Redesigning a minibinder against an Akkermansia thioredoxin domain-containing protein

The target was a thioredoxin domain-containing protein from Akkermansia: MKKLITLLTVCSLSVLSQAWADVKLPKGTFTTDRLEEALKTAREQKKPVAYLYTNTATTCPLASGASEGFLEAVGRRCVLVYLPVKDGKKSGVSDAVKTALKQGKYYPKLVLTDTDGGRAQCFTYEAYKADSKKTGREIKRQITALSKKQG

The starting minibinder was: NNEKPLTEEDKKEFREELEEQAKDFEDDLKEYYRKVIDSASEEEIKKFFRNVLHESIFIFQEEKGENFDREQLEEVLDEFVEEYYERVKKLV

Modelled complex:
């Protein structure tokens, strides 16, 4: 039984190999049931909040690749909150974040806020697909800008 | 569970969503097909198309604000993938 070997041959493919894995969230990522704790941590650490709107169990290599690209751009510079696509309406996030999530049609999306949940800015899958390097730079620039603001 | 059955109008709307997504990702799907047609089975290619288009389920449910019967959504998706595979095949 050689399905794994066949899949590796098809993907030979290094371009898609990382897209086979589920999205692995960094340790310390908050879920929506711990949102108040995440916001408290962001205030204590004086870090922006990053909401990653995605499906960690996705089988779509395009979605998983973009999710990992967003995570790479964020690095350790934000308090990270996972927003699962299937429960978006039940997330409990602020209206500013909900409004920001309306940008773009597809997931993943990354929403950055200051420590109080304001200045929400969405980075869409569509922007990442069009120019992933530019999108990554813009994310990093926004994190820097948000980090200078007192929460 | 609280899943809502799809009406025929819901199925038509979901197919429209699938068509829009297939158009948006057409270049990626065709590129994959060209790279693997000589080594991958038809079933493997359809699985890839299905995996890419599966995201439409979540997009559709979010846009409608409904938790639809997942098996019915998957069935419509499978039917669409069969049809779409034949379209891509004609480009070879």
């Amino acid at each position: 039984m050689k399905k794994l070997i066949t899949l590796l041959t098809v993907c030979s493919l290094s371009v898609l190999s990382q897209a086979w894995a589920d999205v692995k969230l960094p340790k310390g990522t908050f879920t929506t049931d711990r949102l108040e704790e995440a916001l408290k941590t962001a205030r204590e650490q004086k870090k922006p909040v990053a909401y990653l709107y995605t499906n960690t169990a996705t089988t779509c290599p395009l979605a998983s690749g973009a999710s990992e690209g967003f995570l790479e751009a964020v690095g350790r510079r934000c308090v990270l909150v996972y927003l699962p696509v299937k429960d978006g309406k039940k997330s409990g996030v602020s209206d500013a974040v909900k409004t920001a999530l309306k940008q773009g049609k597809y997931y993943p999306k990354l929403v950055l806020t200051d420590t109080d949940g304001g200045r929400a800015q969405c980075f869409t899958y569509e922007a990442y697909k069009a120019d992933s390097k530019k999108t990554g730079r813009e994310i990093k620039r926004q994190i820097t800008a948000l980090s200078k603001k007192q929460g | 569970n609280n899943e809502k059955p799809l009406t025929e109008e819901d199925k038509k709307e979901f197919r429209e969503e699938l068509e829009e997504q297939a158009k948006d990702f057409e270049d990626d799907l065709k590129e994959y097909y060209r790279k693997v047609i000589d080594s991958a089975s038809e079933e493997e290619i359809k699985k890839f198309f299905r995996n890419v288009l599966h995201e439409s389920i979540f997009i559709f449910q979010e846009e409608k604000g409904e938790n639809f019967d997942r098996e019915q959504l998957e069935e419509v998706l499978d039917e669409f993938v069969e049809e779409y595979y034949e379209r891509v095949k004609k480009l070879v």

Nothing was measured at the bench; all structures and effects on binding were computed.

The first variant carried E62R, and predicted binding was about the same. In the binder's second helix, arginine kept the glutamate's hydrogen bond to target Y53 and added one to the backbone of target K105. The extra bond brought no clear benefit, so the starting design remained the reference, the design on which each variant was built and against which it was judged.

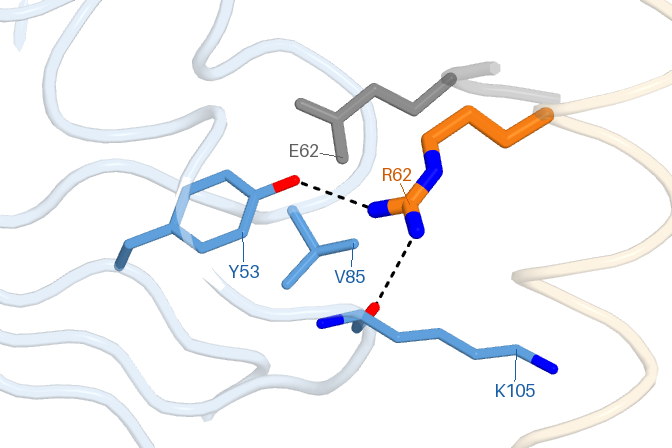
E62R beside target Y53, V85 and K105, with the old side chain gray, the new one orange and target residues blue. Dashes in these pictures mark polar contacts in a single prediction; the discussion ignores those that don't recur across predictions.

The N51A variant was predicted to bind better and became the reference. Asparagine, also in the second helix, had packed against target T59 and hydrogen-bonded to it. Alanine kept only the packing, and the pose shifted. A smaller side chain may have let the helix settle more comfortably against this target loop.

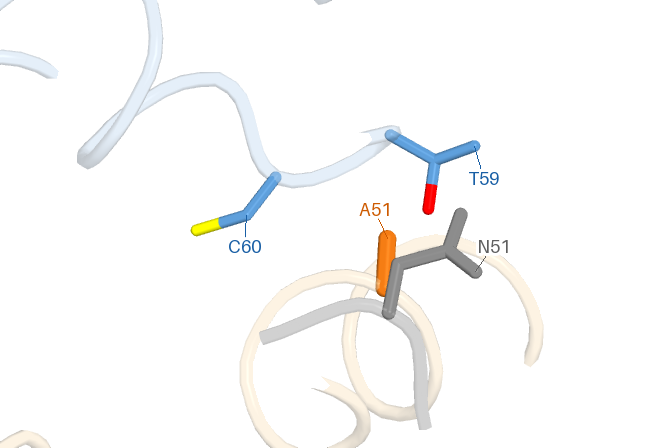
N51A beside target T59 and C60.

Computed affinity following D28E turned out essentially unchanged, and the change was dropped. In the first helix, either acid lay against target L62 and formed a salt bridge with target K129. The longer glutamate also packed against that lysine in a shifted pose, to no evident advantage.

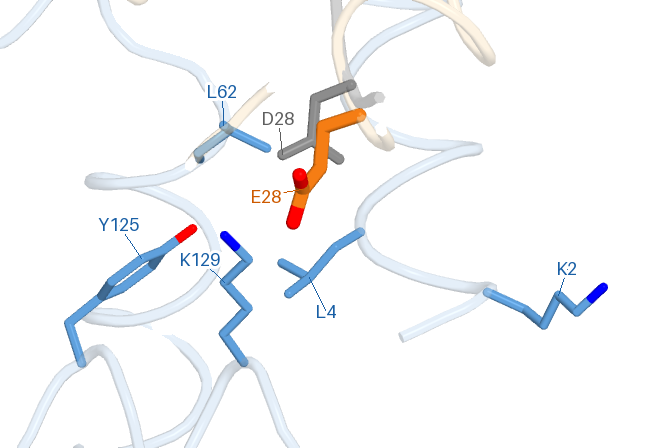
D28E with target K2, L4, L62, Y125 and K129.

Given Q21H, the model expected greatly improved binding, and this variant became the reference. Both glutamine and histidine rested on target Y106 from the first helix, but a flat imidazole may fit a tyrosine ring better than a flexible amide does. The pose also shifted: binder A51 reached target C60, while binder E55 gained packing on target Y106 and a hydrogen bond to the backbone of target Y107.

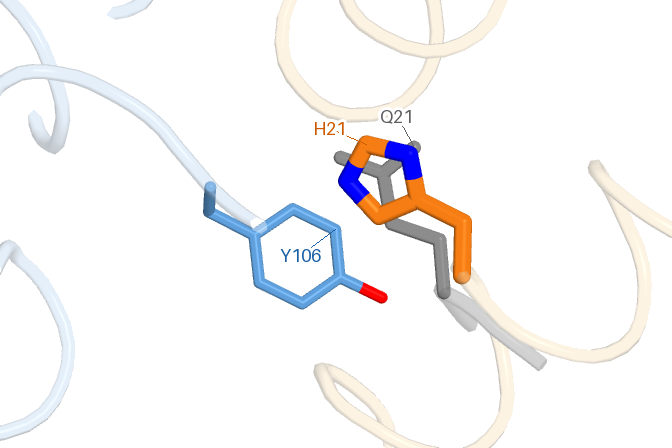
Q21H beside target Y106.

According to the model, E55D likely had little effect on binding, so the reference stood. The shorter acid in the second helix still touched target Y107 but gave up the bond to its backbone and the packing on target Y106. New contacts may have compensated: binder V52 met target L62, and binder I59 and E62 engaged target Y107.

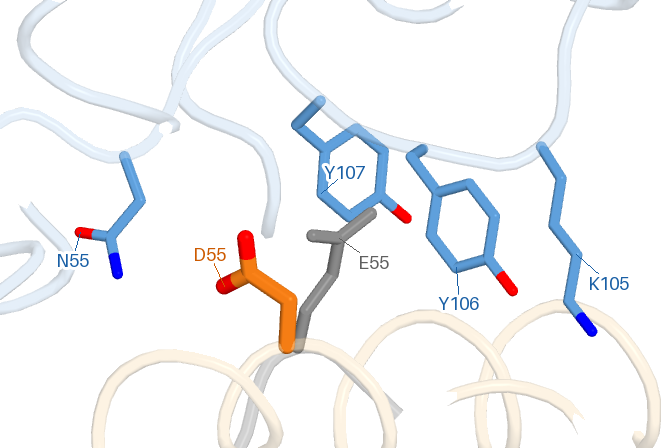
E55D with target N55, K105, Y106 and Y107.

With H21L, F48L and F58V together, predicted binding suffered badly, and none was kept. The original rings had packed on target Y106, on target P61, and on target V85 and K86, respectively. The variant could not be placed reliably. Trading broad aromatic surfaces for aliphatic ones plausibly cost packing, but no single change could be blamed.

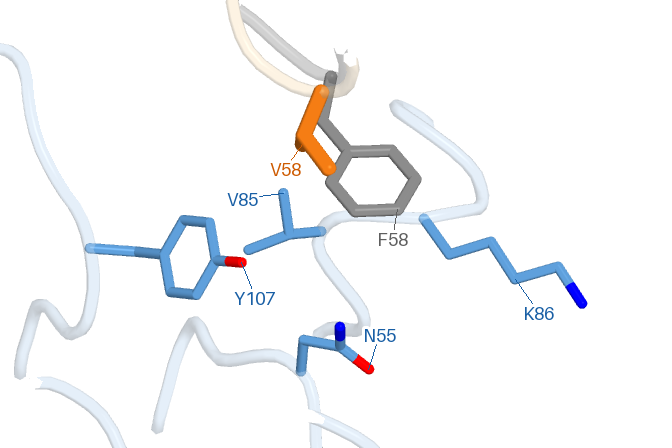
F58V, laid onto the reference pose, with target N55, V85, K86 and Y107.

The F25E variant was predicted to bind worse and was set aside. Phenylalanine in the first helix had nestled among target L62, Y106 and Y125. Of these, glutamate retained only Y125, adding a hydrogen bond to it and a salt bridge to target K129. The pose shifted, and binder E55 lost its packing on target Y106 and its bond to target Y107. Such losses apparently outweighed the gains, which included hydrogen bonds to target T58 and T59.

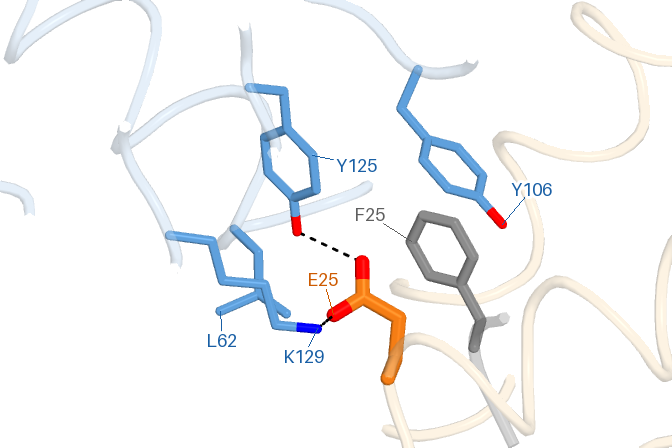
F25E with target L62, Y106, Y125 and K129.

Modelled affinity following F48Y came out about the same, leaving the reference in place. Tyrosine preserved the second helix's contact with target P61 and also reached target W20. Either aromatic ring seemed an adequate partner for the proline.

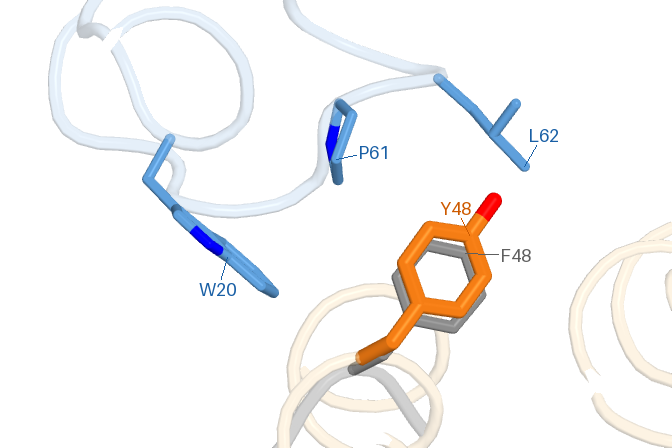
F48Y with target W20, P61 and L62.

Given H21N, the model expected diminished binding, so histidine stayed. Asparagine still packed on target Y106 and added hydrogen bonds to it and to target K105, but binder E55 lost its bond to the target Y107 backbone. Both amides had now fared worse than histidine, suggesting that ring shape mattered more here than extra hydrogen bonding.

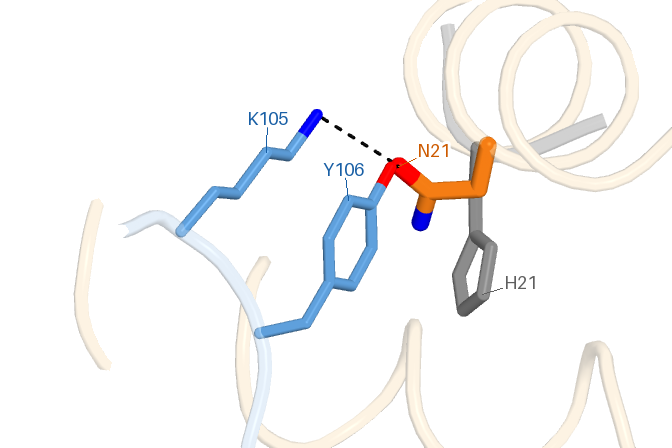
H21N beside target K105 and Y106.

By the model's account, I59F likely weakened binding a great deal, and it was discarded. Isoleucine in the second helix had lain against target K105 and Y106, whereas phenylalanine met target Y106 and Y107. The pose shifted and, despite new contacts elsewhere, binder A51 came away from target T59 and C60. The bulkier ring may have levered the helix out of position.

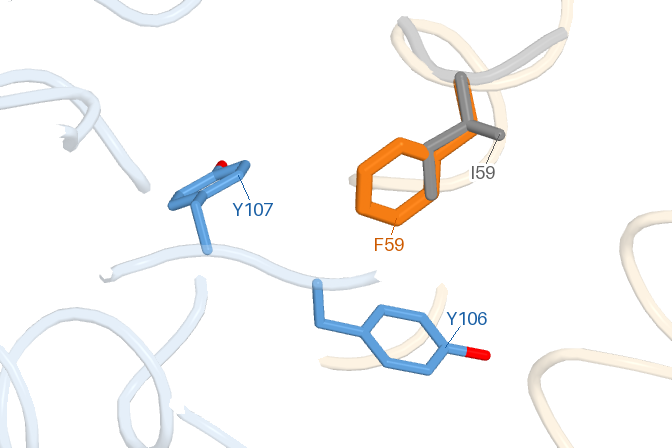
I59F with target Y106 and Y107, the old binder laid onto the new pose.

When F25E, F48Y and E55D were combined, predicted binding improved, and all three entered the reference. Binder E25 again engaged target Y125 and K129, and binder Y48 sat on target P61. Binder D55 kept its packing on target Y107 and now hydrogen-bonded to target N55 and T58. In the shifted pose, the backbone of binder A51 bonded to target T59 and to the backbone of target C60, while binder F58 left target V85. None of these changes had helped alone, so the gain seemed cooperative, perhaps because the shorter acid suited the new pose.

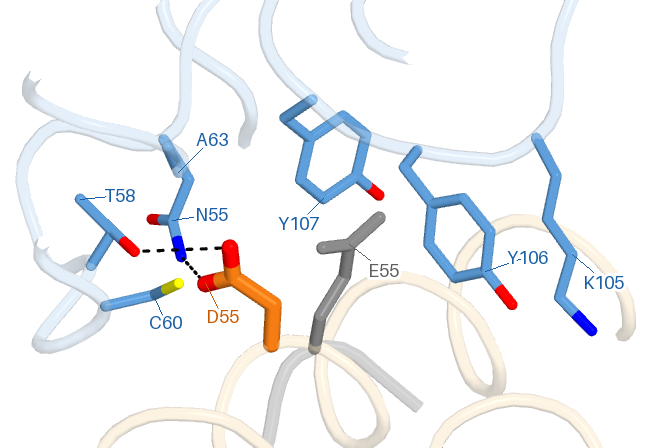
E55D with target N55, T58, C60, A63, K105, Y106 and Y107.

The variant with D28E, A40K and Q61M was predicted to bind far worse and was rejected. Binder D28 had contacted target L62 and K129, while binder A40, in a loop, and Q61, in the second helix, had no consistent target partner. No dependable pose emerged to explain the loss. D28E had been neutral alone, though on an earlier reference.

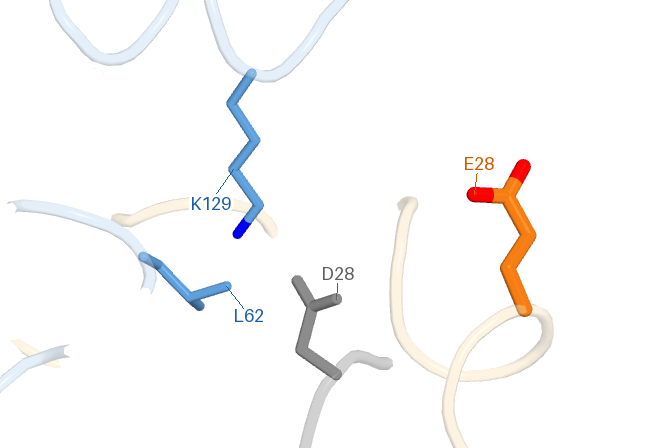
D28E, laid onto the reference pose, with target L62 and K129.

Computed affinity following F58L turned out much lower, so phenylalanine was retained. In the reference, binder F58 packed against target N55 and Y107, and its backbone hydrogen-bonded to that tyrosine. With leucine, the model found no convincing arrangement, suggesting that hydrophobicity alone could not replace the broad ring.

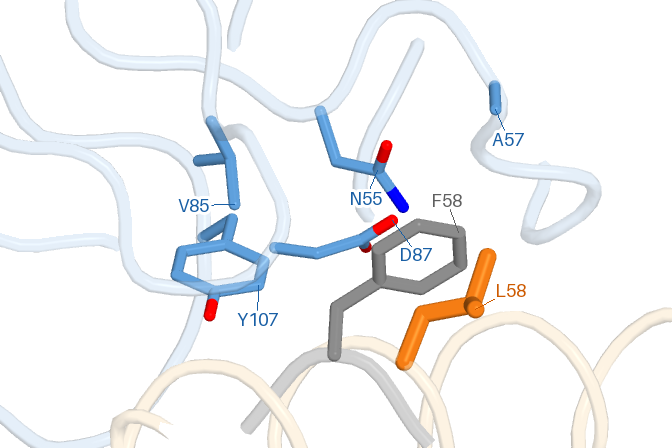
F58L, laid onto the reference pose, with target N55, A57, V85, D87 and Y107.

Given I37K, the model expected weaker binding, and the change was dropped. Neither side chain at this binder loop position made lasting contact with the target, yet binder F58 lost its hold on target N55 and Y107. The effect was presumably indirect, with a charge perhaps disturbing the binder's own packing.

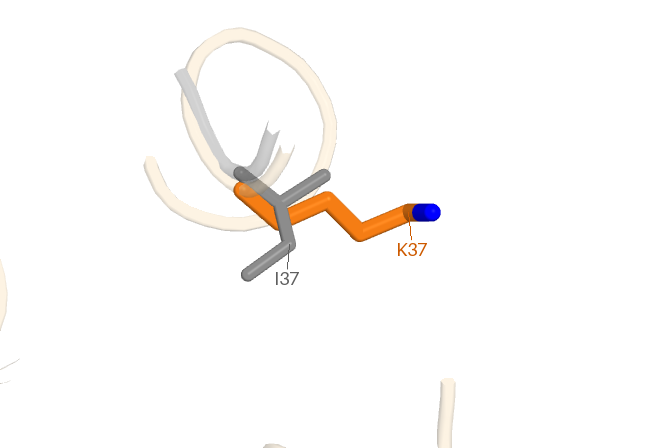
I37K, the old binder laid onto the new pose, with no target residue near enough to draw.

The model indicated that A51T likely diminished binding sharply, so alanine stayed. Threonine preserved the contacts with target T59 and C60, but binder D55 and F58 lost theirs with target N55, and the backbone of binder F58 no longer bonded to target Y107. Like asparagine before it, threonine may have been too large for the helix to sit well.

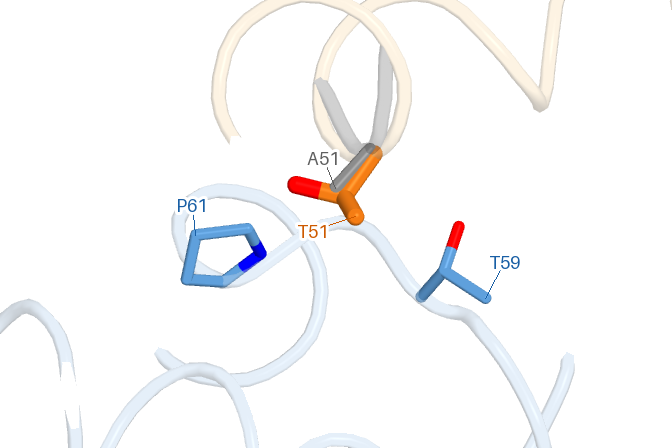
A51T with target T59 and P61, the old binder laid onto the new pose.

With I59L, Q61M and K90A, predicted binding suffered heavily, and the reference was unchanged. Of these binder positions, only I59 had steadily touched the target, at Y106 and Y107; binder K90 lay in the third helix. The variant had no reliable pose. Leucine's different branching may have fitted the tyrosines poorly, but it was never tested alone.

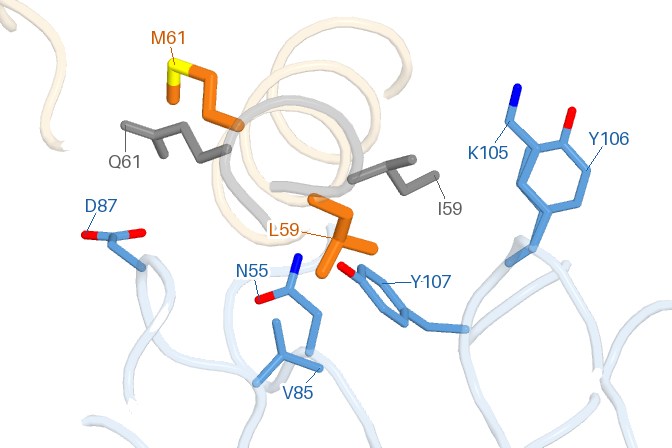
I59L and Q61M, laid onto the reference pose, with target N55, V85, D87, K105, Y106 and Y107.

The E26Q variant was predicted to bind about equally and was not adopted. This first-helix position had no persistent target contact before or after, so its charge appeared dispensable.

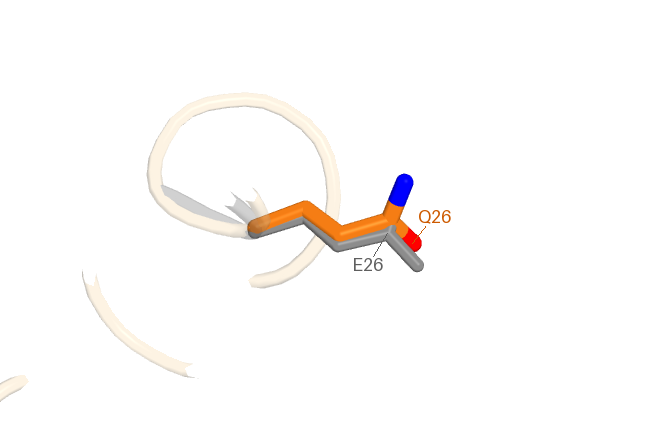
E26Q, the old binder laid onto the new pose, with no target residue near enough to draw.

Modelled affinity following D28E, I59L and Q61M came out far lower, and these changes were discarded. Binder D28 had met target L62 and K129, and binder I59 target Y106 and Y107, but the variant could not be positioned with confidence. Every variant containing Q61M ended this way, which made it a suspect, although each also altered a contact residue.

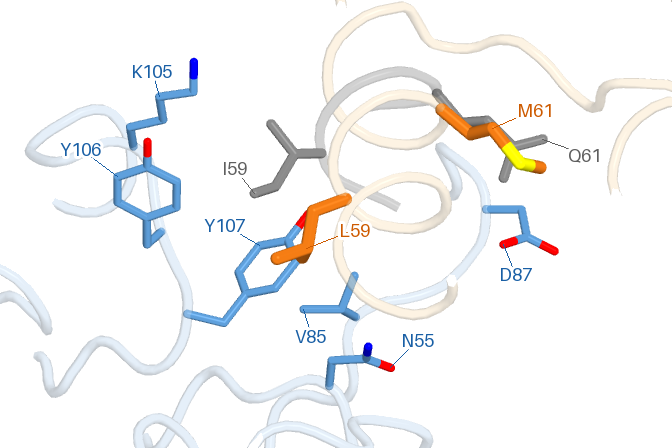
I59L and Q61M on the reference pose, beside target N55, V85, D87, K105, Y106 and Y107.

The best design carried Q21H, F25E, F48Y, N51A and E55D. It had a confidently modelled interface and was predicted to bind far better than the start.

Its sequence was: NNEKPLTEEDKKEFREELEEHAKDEEDDLKEYYRKVIDSASEEEIKKYFRAVLHDSIFIFQEEKGENFDREQLEEVLDEFVEEYYERVKKLV

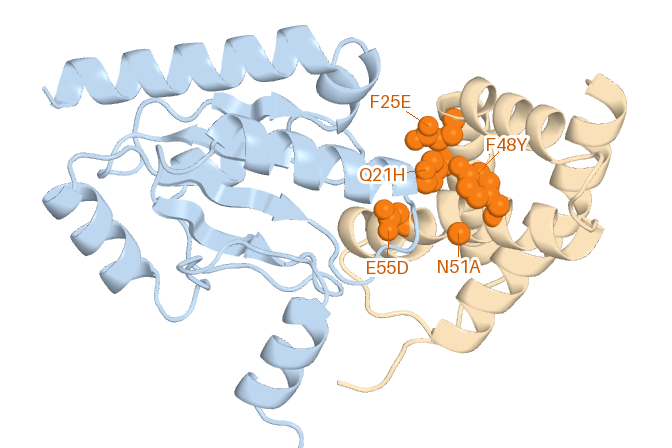
The final complex, with the target pale blue, the binder pale orange and side chains that differ from the start as orange spheres.

The predictions favored a binder that gripped this target with two helices. On the first, they favored histidine at 21 against target Y106, alongside binder D24, and acids facing the target's lysines: binder E17 and E20 at target K105, and binder E25 and D28 at target K129. Glutamate at 25 was favored only in company with binder Y48 and D55.

On the second helix, they favored an aromatic ring at 48 over target P61, a small alanine at 51 against target T59 and C60, and, within that same combination, aspartate at 55 toward target N55 and T58. Phenylalanine at 58 and isoleucine at 59 packed around target Y107, while either glutamate or arginine at 62 could bond to target Y53. The predictions argued against amides at 21, larger residues at 51, leucine at 58, phenylalanine at 59 and lysine at loop position 37, and, less conclusively, against leucine at 59 and methionine at 61.